# Nanobody design against a Lichtheimia SUI1 domain-containing protein

Target, the SUI1 domain-containing protein: MEYKQDHPDIRIQQRNGRKTWTIVQGLQKQFDTGKILKVLKKQLACNGKVVVDEHLGQVLQLSGDQRSKVAEFLVKEDVARKQDIHIHGF

Starting nanobody, numbered sequentially along the chain: QVQLVESGGGLVRPGGSLRLSCAASGSIFSIYVMGWYRQAPGKQRELVARIKALGIADYADSVKGRFTISRDNAKNAVYLQMNSLKPEDTAVYYCNARLPLSPDSGYWGQGTQVTVSS

Structure prediction before any mutation:
């Protein structure tokens, strides 16, 4: 039986034609998603929330296009390795 | 803002142990990367250990296996347990706090002297 690894997936989602959201999923369970949100909101001066999805689990939703900064944070905090992060929508 | 006060330094013989403490003021301590740096006379300040906002620790090669950093967010404190001390560990030890994405911002304590000598 092979282990599944949670690999962070970072993408843009446009909901109302005027709003862009950064969606972060696949964070390992051992990391406190609420604390991650708190740091990112402080450093990026953006809004955000944790959304619980039946299939995806806890998902971070951040206002604006925060893909590059989120990826940098995850690597600098050793939450994920650079090679394991998937950034979409370039 | 954040103020940092180190304590626990002193004189110890080689092979001994010390535990450094850093008391932090500030309501948002838990989101900071906390670190211990040291500076010997005539040398550049160097990283000893840091504990990231999410709790992962990182160590200089020269102290791995001998030093342990920990944090207590309820007490706004960070600690450095130093075991198997060597004369080369003699330095002023400084506590540092910075946000993960802001390499140019940071708060420093005044330092505590650690002397390892016979």
């Amino acid at each position: 039986m092979e282990y599944k690894q949670d690999h962070p997936d970072i993408r843009i989602q446009q909901r109302n034609g005027r709003k862009t959201w950064t969606i972060v999923q696949g964070l390992q369970k051992q990391f406190d998603t609420g604390k991650i949100l708190k740091v990112l909101k402080k450093q990026l001066a953006c809004n955000g929330k944790v959304v619980v999805d039946e299939h995806l689990g806890q998902v971070l939703q951040l206002s604006g296009d925060q893909r590059s900064k989120v990826a940098e944070f995850l690597v600098k905090e050793d939450v994920a390795r650079k090679q394991d992060i998937h950034i979409h929508g370039f | 803002q954040v103020q940092l006060v180190e304590s626990g330094g002193g004189l110890v013989r080689p092979g001994g142990s010390l535990r450094l403490s850093c008391a932090a003021s500030g309501s948002i301590f838990s989101i900071y990367v906390m670190g211990w740096y040291r500076q010997a006379p005539g040398k550049q300040r160097e990283l000893v250990a840091r504990i990231k906002a999410l709790g992962i620790a990182d160590y200089a090669d020269s102290v791995k296996g001998r030093f342990t950093i920990s944090r207590d967010n309820a007490k706004n404190a960070v600690y450095l347990q130093m075991n198997s001390l060597k004369p080369e560990d003699t330095a002023v030890y400084y506590c540092n706090a910075r946000l993960p994405l802001s390499p140019d911002s940071g708060y420093w304590g005044q330092g505590t002297q650690v002397t390892v000598s016979s």

All structures and outcomes here are computed, and none has been checked by experiment.

## Around the target's Glu77

Trial 1. The binder's Ile56, in CDR2, rests against the target's Phe31 and Asp78. What does I56N do?

Prediction: The variant is expected to be a much weaker binder, with no reliable pose. A polar amide probably suits the aromatic ring of Phe31 poorly.

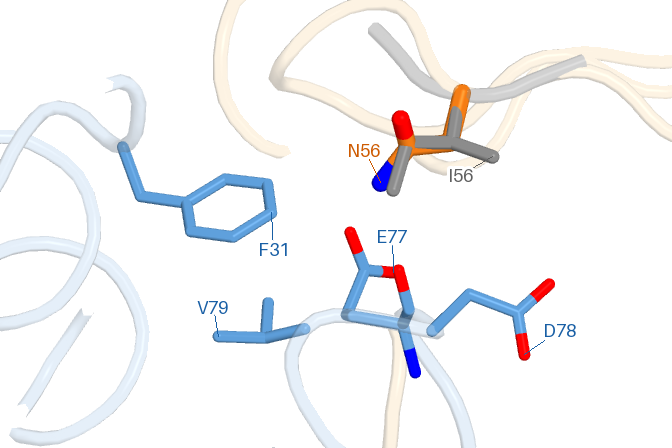
I56N overlaid on the parent's pose near target Phe31, Glu77, Asp78 and Val79, with the old side chain gray, the new one orange and target residues blue. Only one of the repeated predictions is pictured each time, with dashes for its possible hydrogen bonds; the text counts only contacts that most of the models share.

Trial 2. How does V33I fare, given that the binder's Val33, in CDR1, only grazes the target's Glu77?

Prediction: The modelled interface deteriorates sharply, leaving the pose uncertain. So faint a contact does not explain this, though the extra carbon may crowd nearby loops.

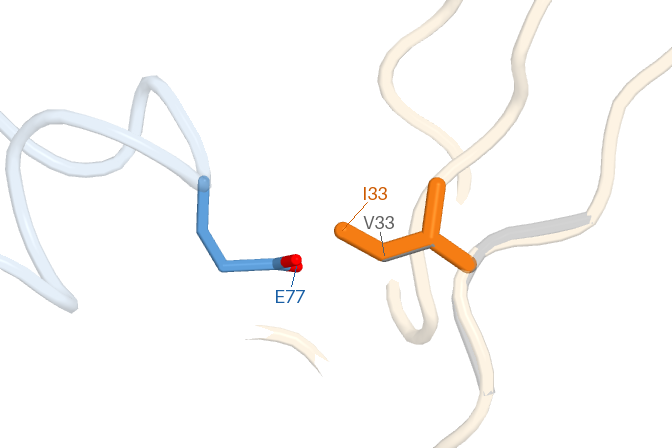
V33I overlaid on the parent's pose, beside target Glu77.

## The target's helical face

Trial 3. The binder's Ile31 lies against target Lys38, Val39 and Lys42. Its CDR3 residue Leu101 touches target Gln43, Glu72 and Phe73, with a backbone hydrogen bond to Gln43. What follows from I31H with L101P?

Prediction: The pair is predicted to bind worse, without a dependable pose. Histidine is more polar than isoleucine and proline restricts the backbone, so either could be responsible.

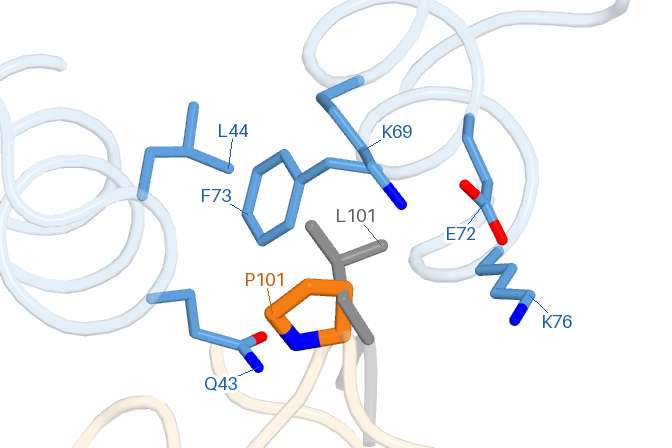
L101P overlaid on the parent's pose near target Gln43, Leu44, Glu72 and Phe73.

Trial 4. What about K52R, L54M, P100K and L101F together? Besides Leu101, these replace the binder's Lys52, which hydrogen-bonds to the backbone of target Lys76 and forms a salt bridge with Asp78; Leu54, which nestles against target Lys35, Ile36, Phe73 and Glu77; and Pro100, which touches target Val39, Phe73 and Glu77.

Prediction: The set is computed to be highly unfavorable, and no trustworthy pose emerges. Longer or bulkier side chains may overfill the interface, but none can be singled out.

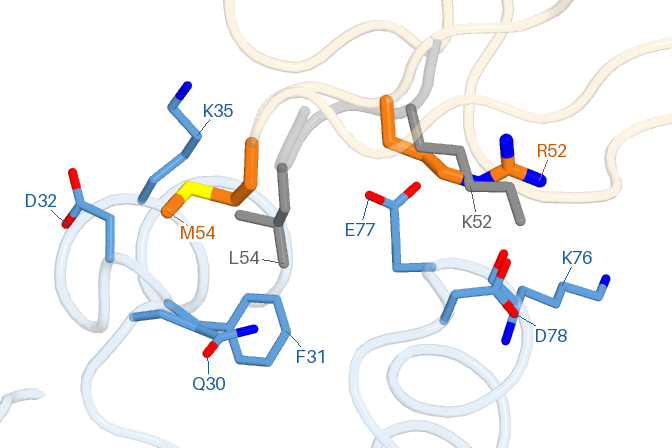
L54M and K52R overlaid on the parent's pose near target Phe31, Lys35, Lys76, Glu77 and Asp78.

Trial 5. The binder's Ile28 and Ser30 just brush target Lys42 and Lys35, respectively, while its Leu54 and Ile56 make the CDR2 contacts above. What is the effect of I28L, S30W, L54F and I56F?

Prediction: These mutations are predicted to diminish binding greatly, and placement becomes unreliable. The added aromatic rings may need more room than this face offers.

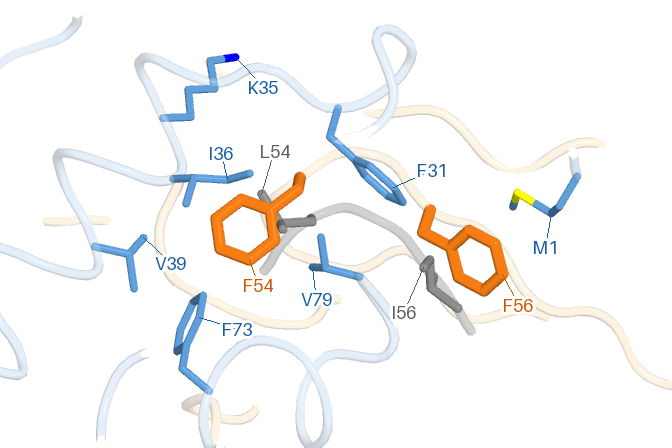
L54F and I56F near target Phe31, Lys35, Ile36, Val39 and Phe73.

Trial 6. What does L101N alone do, replacing the binder leucine that touches target Gln43, Glu72 and Phe73?

Prediction: It is predicted to bind far worse, with no settled pose. Asparagine is nearly leucine's size but polar, suggesting that hydrophobic contact with Phe73 matters.

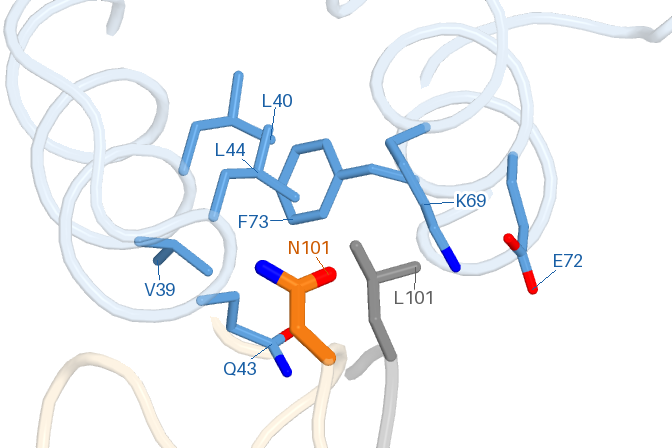
L101N overlaid on the parent's pose near target Gln43, Leu44, Glu72 and Phe73.

Trial 7. How do S30L, I31D, L54Y and L101Q fare? The binder's Ser30 skims target Lys35, while its Ile31, Leu54 and Leu101 lie against target Val39, Ile36 and Phe73, respectively.

Prediction: A much weaker binder is expected, again lacking a credible pose. Polar groups at these hydrophobic contacts are a plausible cause. The starting nanobody remains the parent sequence.

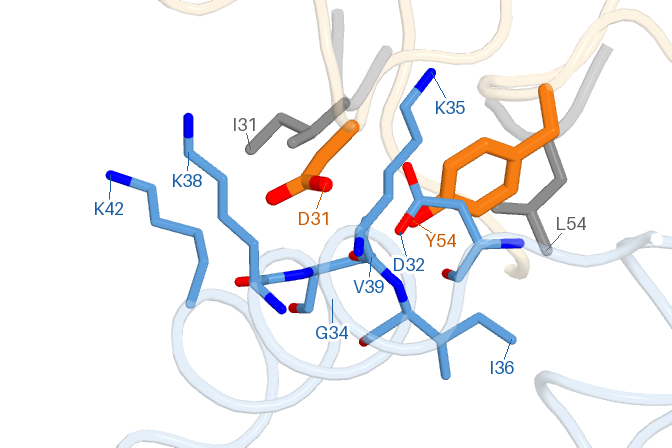
L54Y and I31D overlaid on the parent's pose near target Lys35, Ile36, Lys38, Val39 and Lys42.

## Around the target's lysines

Trial 8. The binder's Ser30 has only a glancing contact with target Lys35, and its Pro100 sits against target Val39, Phe73 and Glu77. What do S30D and P100D do?

Prediction: The pair is predicted to boost binding greatly and becomes the parent sequence. The binder's Asp30 forms a salt bridge with target Lys38. Its Asp100 touches target Phe73, Lys76 and Glu77 and gains a backbone hydrogen bond to Lys76, though Glu77 carries the same charge. Elsewhere, binder Ile31 gains a backbone hydrogen bond to target Gln43, binder Ala53 meets target Val39, and binder Leu101 reaches target Leu44. The acids probably complement this lysine-rich face, but their contributions cannot be separated.

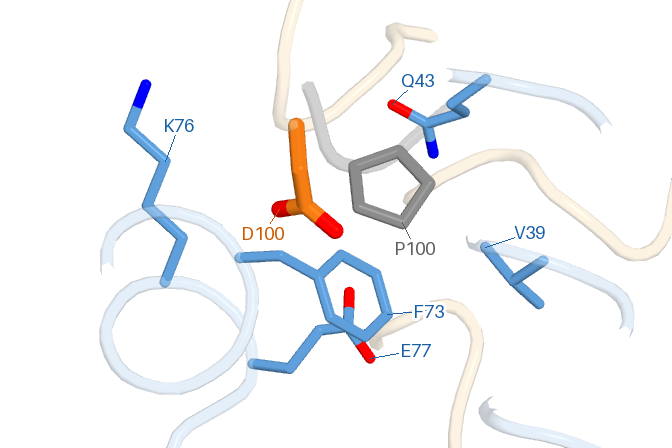
P100D near target Val39, Gln43, Phe73, Lys76 and Glu77.

Trial 9. What happens with L54K, I56V, L99T and D100N? The binder's Leu54 and Ile56 touch target Ile36 and Phe31, respectively, its Leu99 touches target Gln43, and its Asp100 lies against target Lys76.

Prediction: The modelled interface deteriorates severely, and the pose is unresolved. Placing a lysine beside target Lys35 and Ile36 may be costly, as may losing the acid near Lys76.

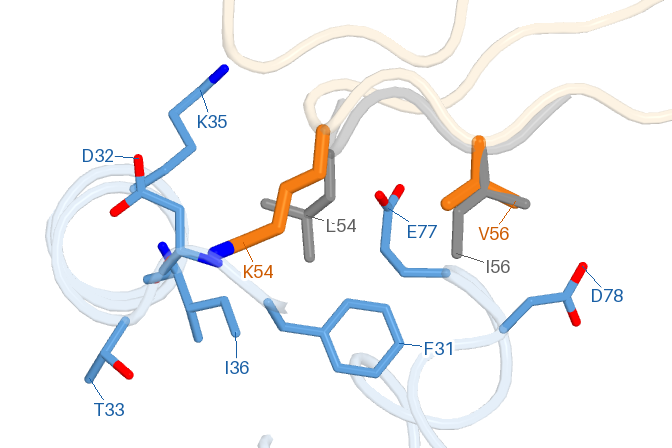
L54K and I56V overlaid on the parent's pose near target Phe31, Lys35, Ile36, Glu77 and Asp78.

Trial 10. The binder's Asp30 pairs with target Lys38, and its Lys52 with target Asp78. What comes of D30Q with K52E?

Prediction: This is computed to be strongly unfavorable, with no convincing pose. Neither salt bridge can form, and binder Glu52 would likely be repelled by target Glu77 and Asp78.

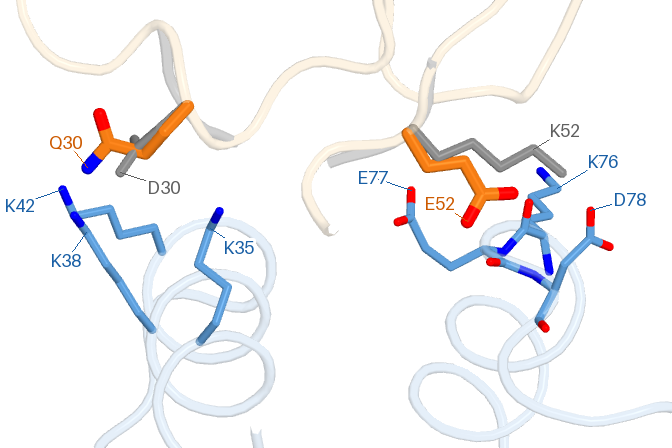
K52E and D30Q overlaid on the parent's pose near target Lys35, Lys38, Glu77 and Asp78.

Trial 11. In the parent sequence, the binder's Ile28 leans on target Lys42. How does I28D fare?

Prediction: It is predicted to bind better and is carried forward. The binder's Asp28 keeps the contact and adds a salt bridge to Lys42. This apparently outweighs losing the backbone hydrogen bond between binder Ile31 and target Gln43.

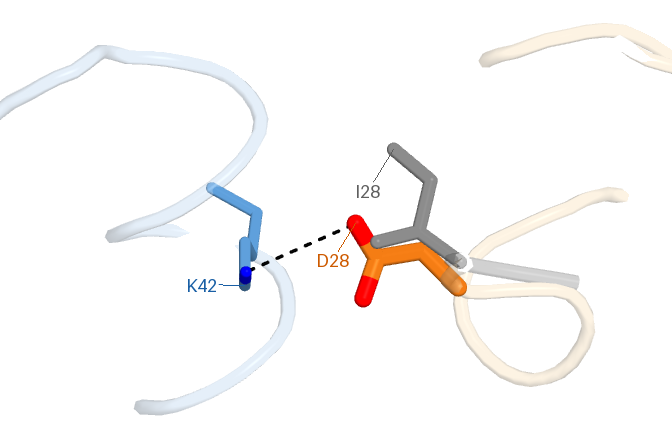
I28D beside target Lys42.

Trial 12. What do D30Y and L54K do, replacing the binder aspartate paired with target Lys38 and the leucine against target Lys35, Ile36, Phe73 and Glu77?

Prediction: They are predicted to diminish binding sharply, leaving no reliable pose. Tyrosine cannot form the salt bridge, and lysine probably suits the partly hydrophobic site poorly. Either could account for the decline.

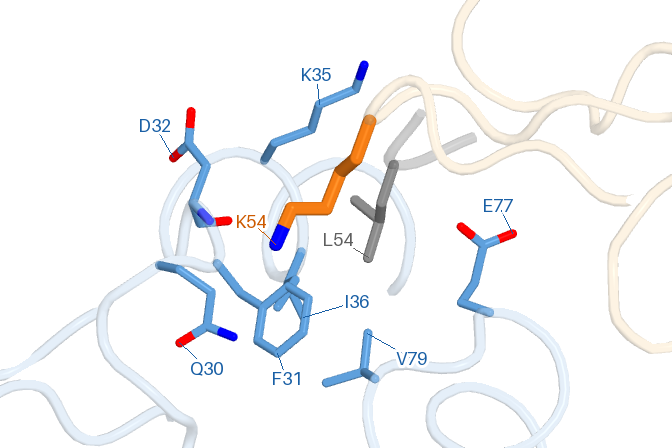
L54K overlaid on the parent's pose near target Phe31, Lys35, Ile36 and Glu77.

## The target's Asp78 and Phe73 regions

Trial 13. What is the effect of M34L, I56A, A57I and R98E? Of the binder residues replaced, only Ile56 steadily touches the target, at Phe31 and Asp78.

Prediction: The modelled interface improves, making this the parent sequence. The binder's Ala56 touches only Asp78, and the other new residues make no lasting target contact. Binder Ile31 regains its backbone hydrogen bond to target Gln43. Binder Asp100 now hydrogen-bonds to Gln43 too, while binder Leu101 stops packing against it. The mutations may act through loop shape or overall charge, but the contacts do not show which is responsible.

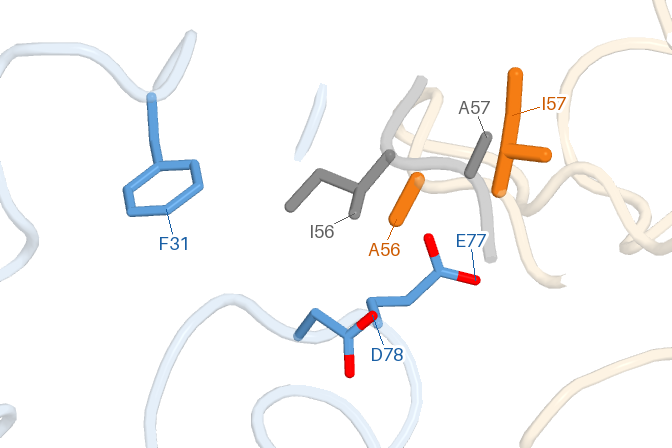
I56A and A57I near target Phe31, Glu77 and Asp78.

Trial 14. The binder's Leu101 now lies among target Leu44, Lys69, Glu72 and Phe73, keeping its backbone hydrogen bond to Gln43. How does L101N fare in this parent sequence?

Prediction: It is expected to be a far weaker binder. The binder's Asn101 touches only target Lys76. Binder Asp100 loses its hydrogen bonds to target Gln43, and binder Asp28 stops packing against target Lys42. The leucine seems to anchor contacts well beyond its own.

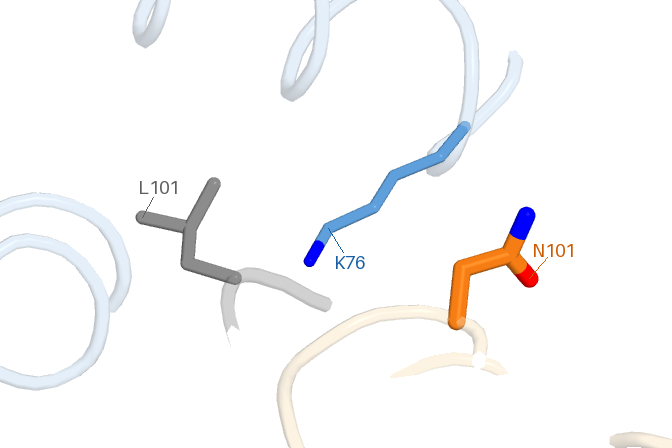
L101N beside target Lys76, with the parent overlaid on the variant's pose.

Trial 15. The binder's Leu54 contacts target Lys35, Ile36, Phe73 and Glu77, with a backbone hydrogen bond to Glu77. What does L54I do?

Prediction: The modelled interface is about as good as before, and the parent sequence is kept. The binder's Ile54 preserves these contacts and also reaches target Val79. Similar size and hydrophobicity probably make the isomers interchangeable here.

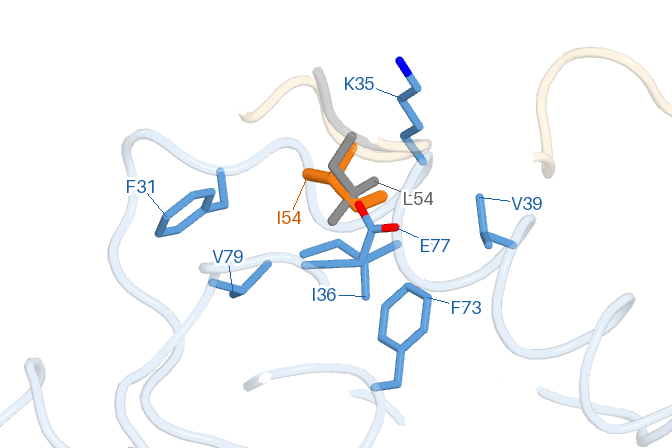
L54I near target Lys35, Ile36, Phe73, Glu77 and Val79.

Trial 16. What does L101P alone do to the binder leucine seated among target Leu44, Lys69, Glu72 and Phe73?

Prediction: It is computed to be very unfavorable, with no dependable pose. Proline has less hydrophobic reach and no backbone NH, so it likely disrupts both the packing and the hydrogen bond to target Gln43.

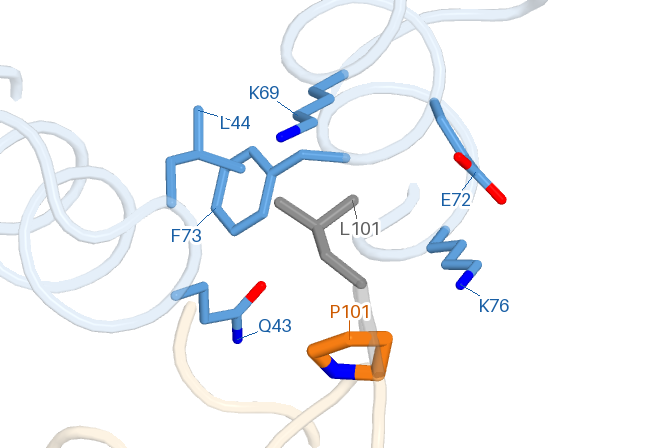
L101P near target Gln43, Leu44, Lys69, Glu72 and Phe73.

## The whole interface

The best design comes from trial 13 and carries I28D, S30D, M34L, I56A, A57I, R98E and P100D. Its interface is confidently modelled, and it is predicted to bind far better than the starting nanobody.

Final sequence: QVQLVESGGGLVRPGGSLRLSCAASGSDFDIYVLGWYRQAPGKQRELVARIKALGAIDYADSVKGRFTISRDNAKNAVYLQMNSLKPEDTAVYYCNAELDLSPDSGYWGQGTQVTVSS

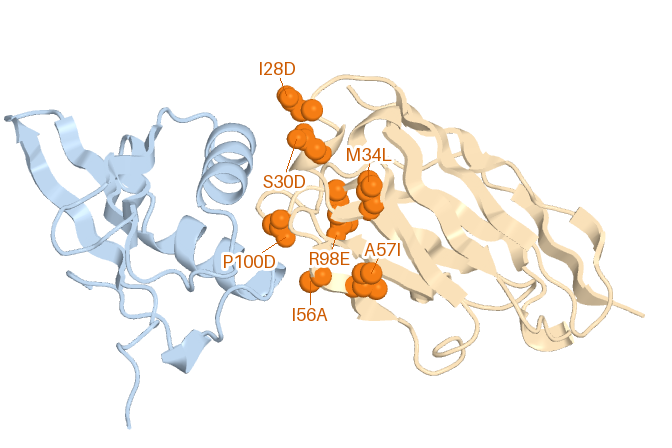
The final complex, with the target pale blue, the binder pale orange and side chains that differ from the start as orange spheres.

The predictions favor acidic CDR1 residues facing the target's lysines: Asp28 for Lys42, and Asp30 for Lys35 and Lys38. They favor binder Asp100 near target Gln43 and Lys76, although its benefit is never isolated, and keeping binder Lys52 opposite target Asp78.

The hydrophobic contacts are best served by aliphatic binder residues: Leu101 against target Leu44 and Phe73, leucine or isoleucine at 54 against target Ile36 and Phe73, and Ile31 against target Val39. Binder position 56 tolerates alanine, at least alongside the other trial 13 mutations.

The clearest things to avoid in the binder are asparagine or proline at 101, asparagine at 56 and isoleucine at 33. Aromatics or lysine at 54, and an acid at 52, also look unfavorable, but only on evidence from combined mutations.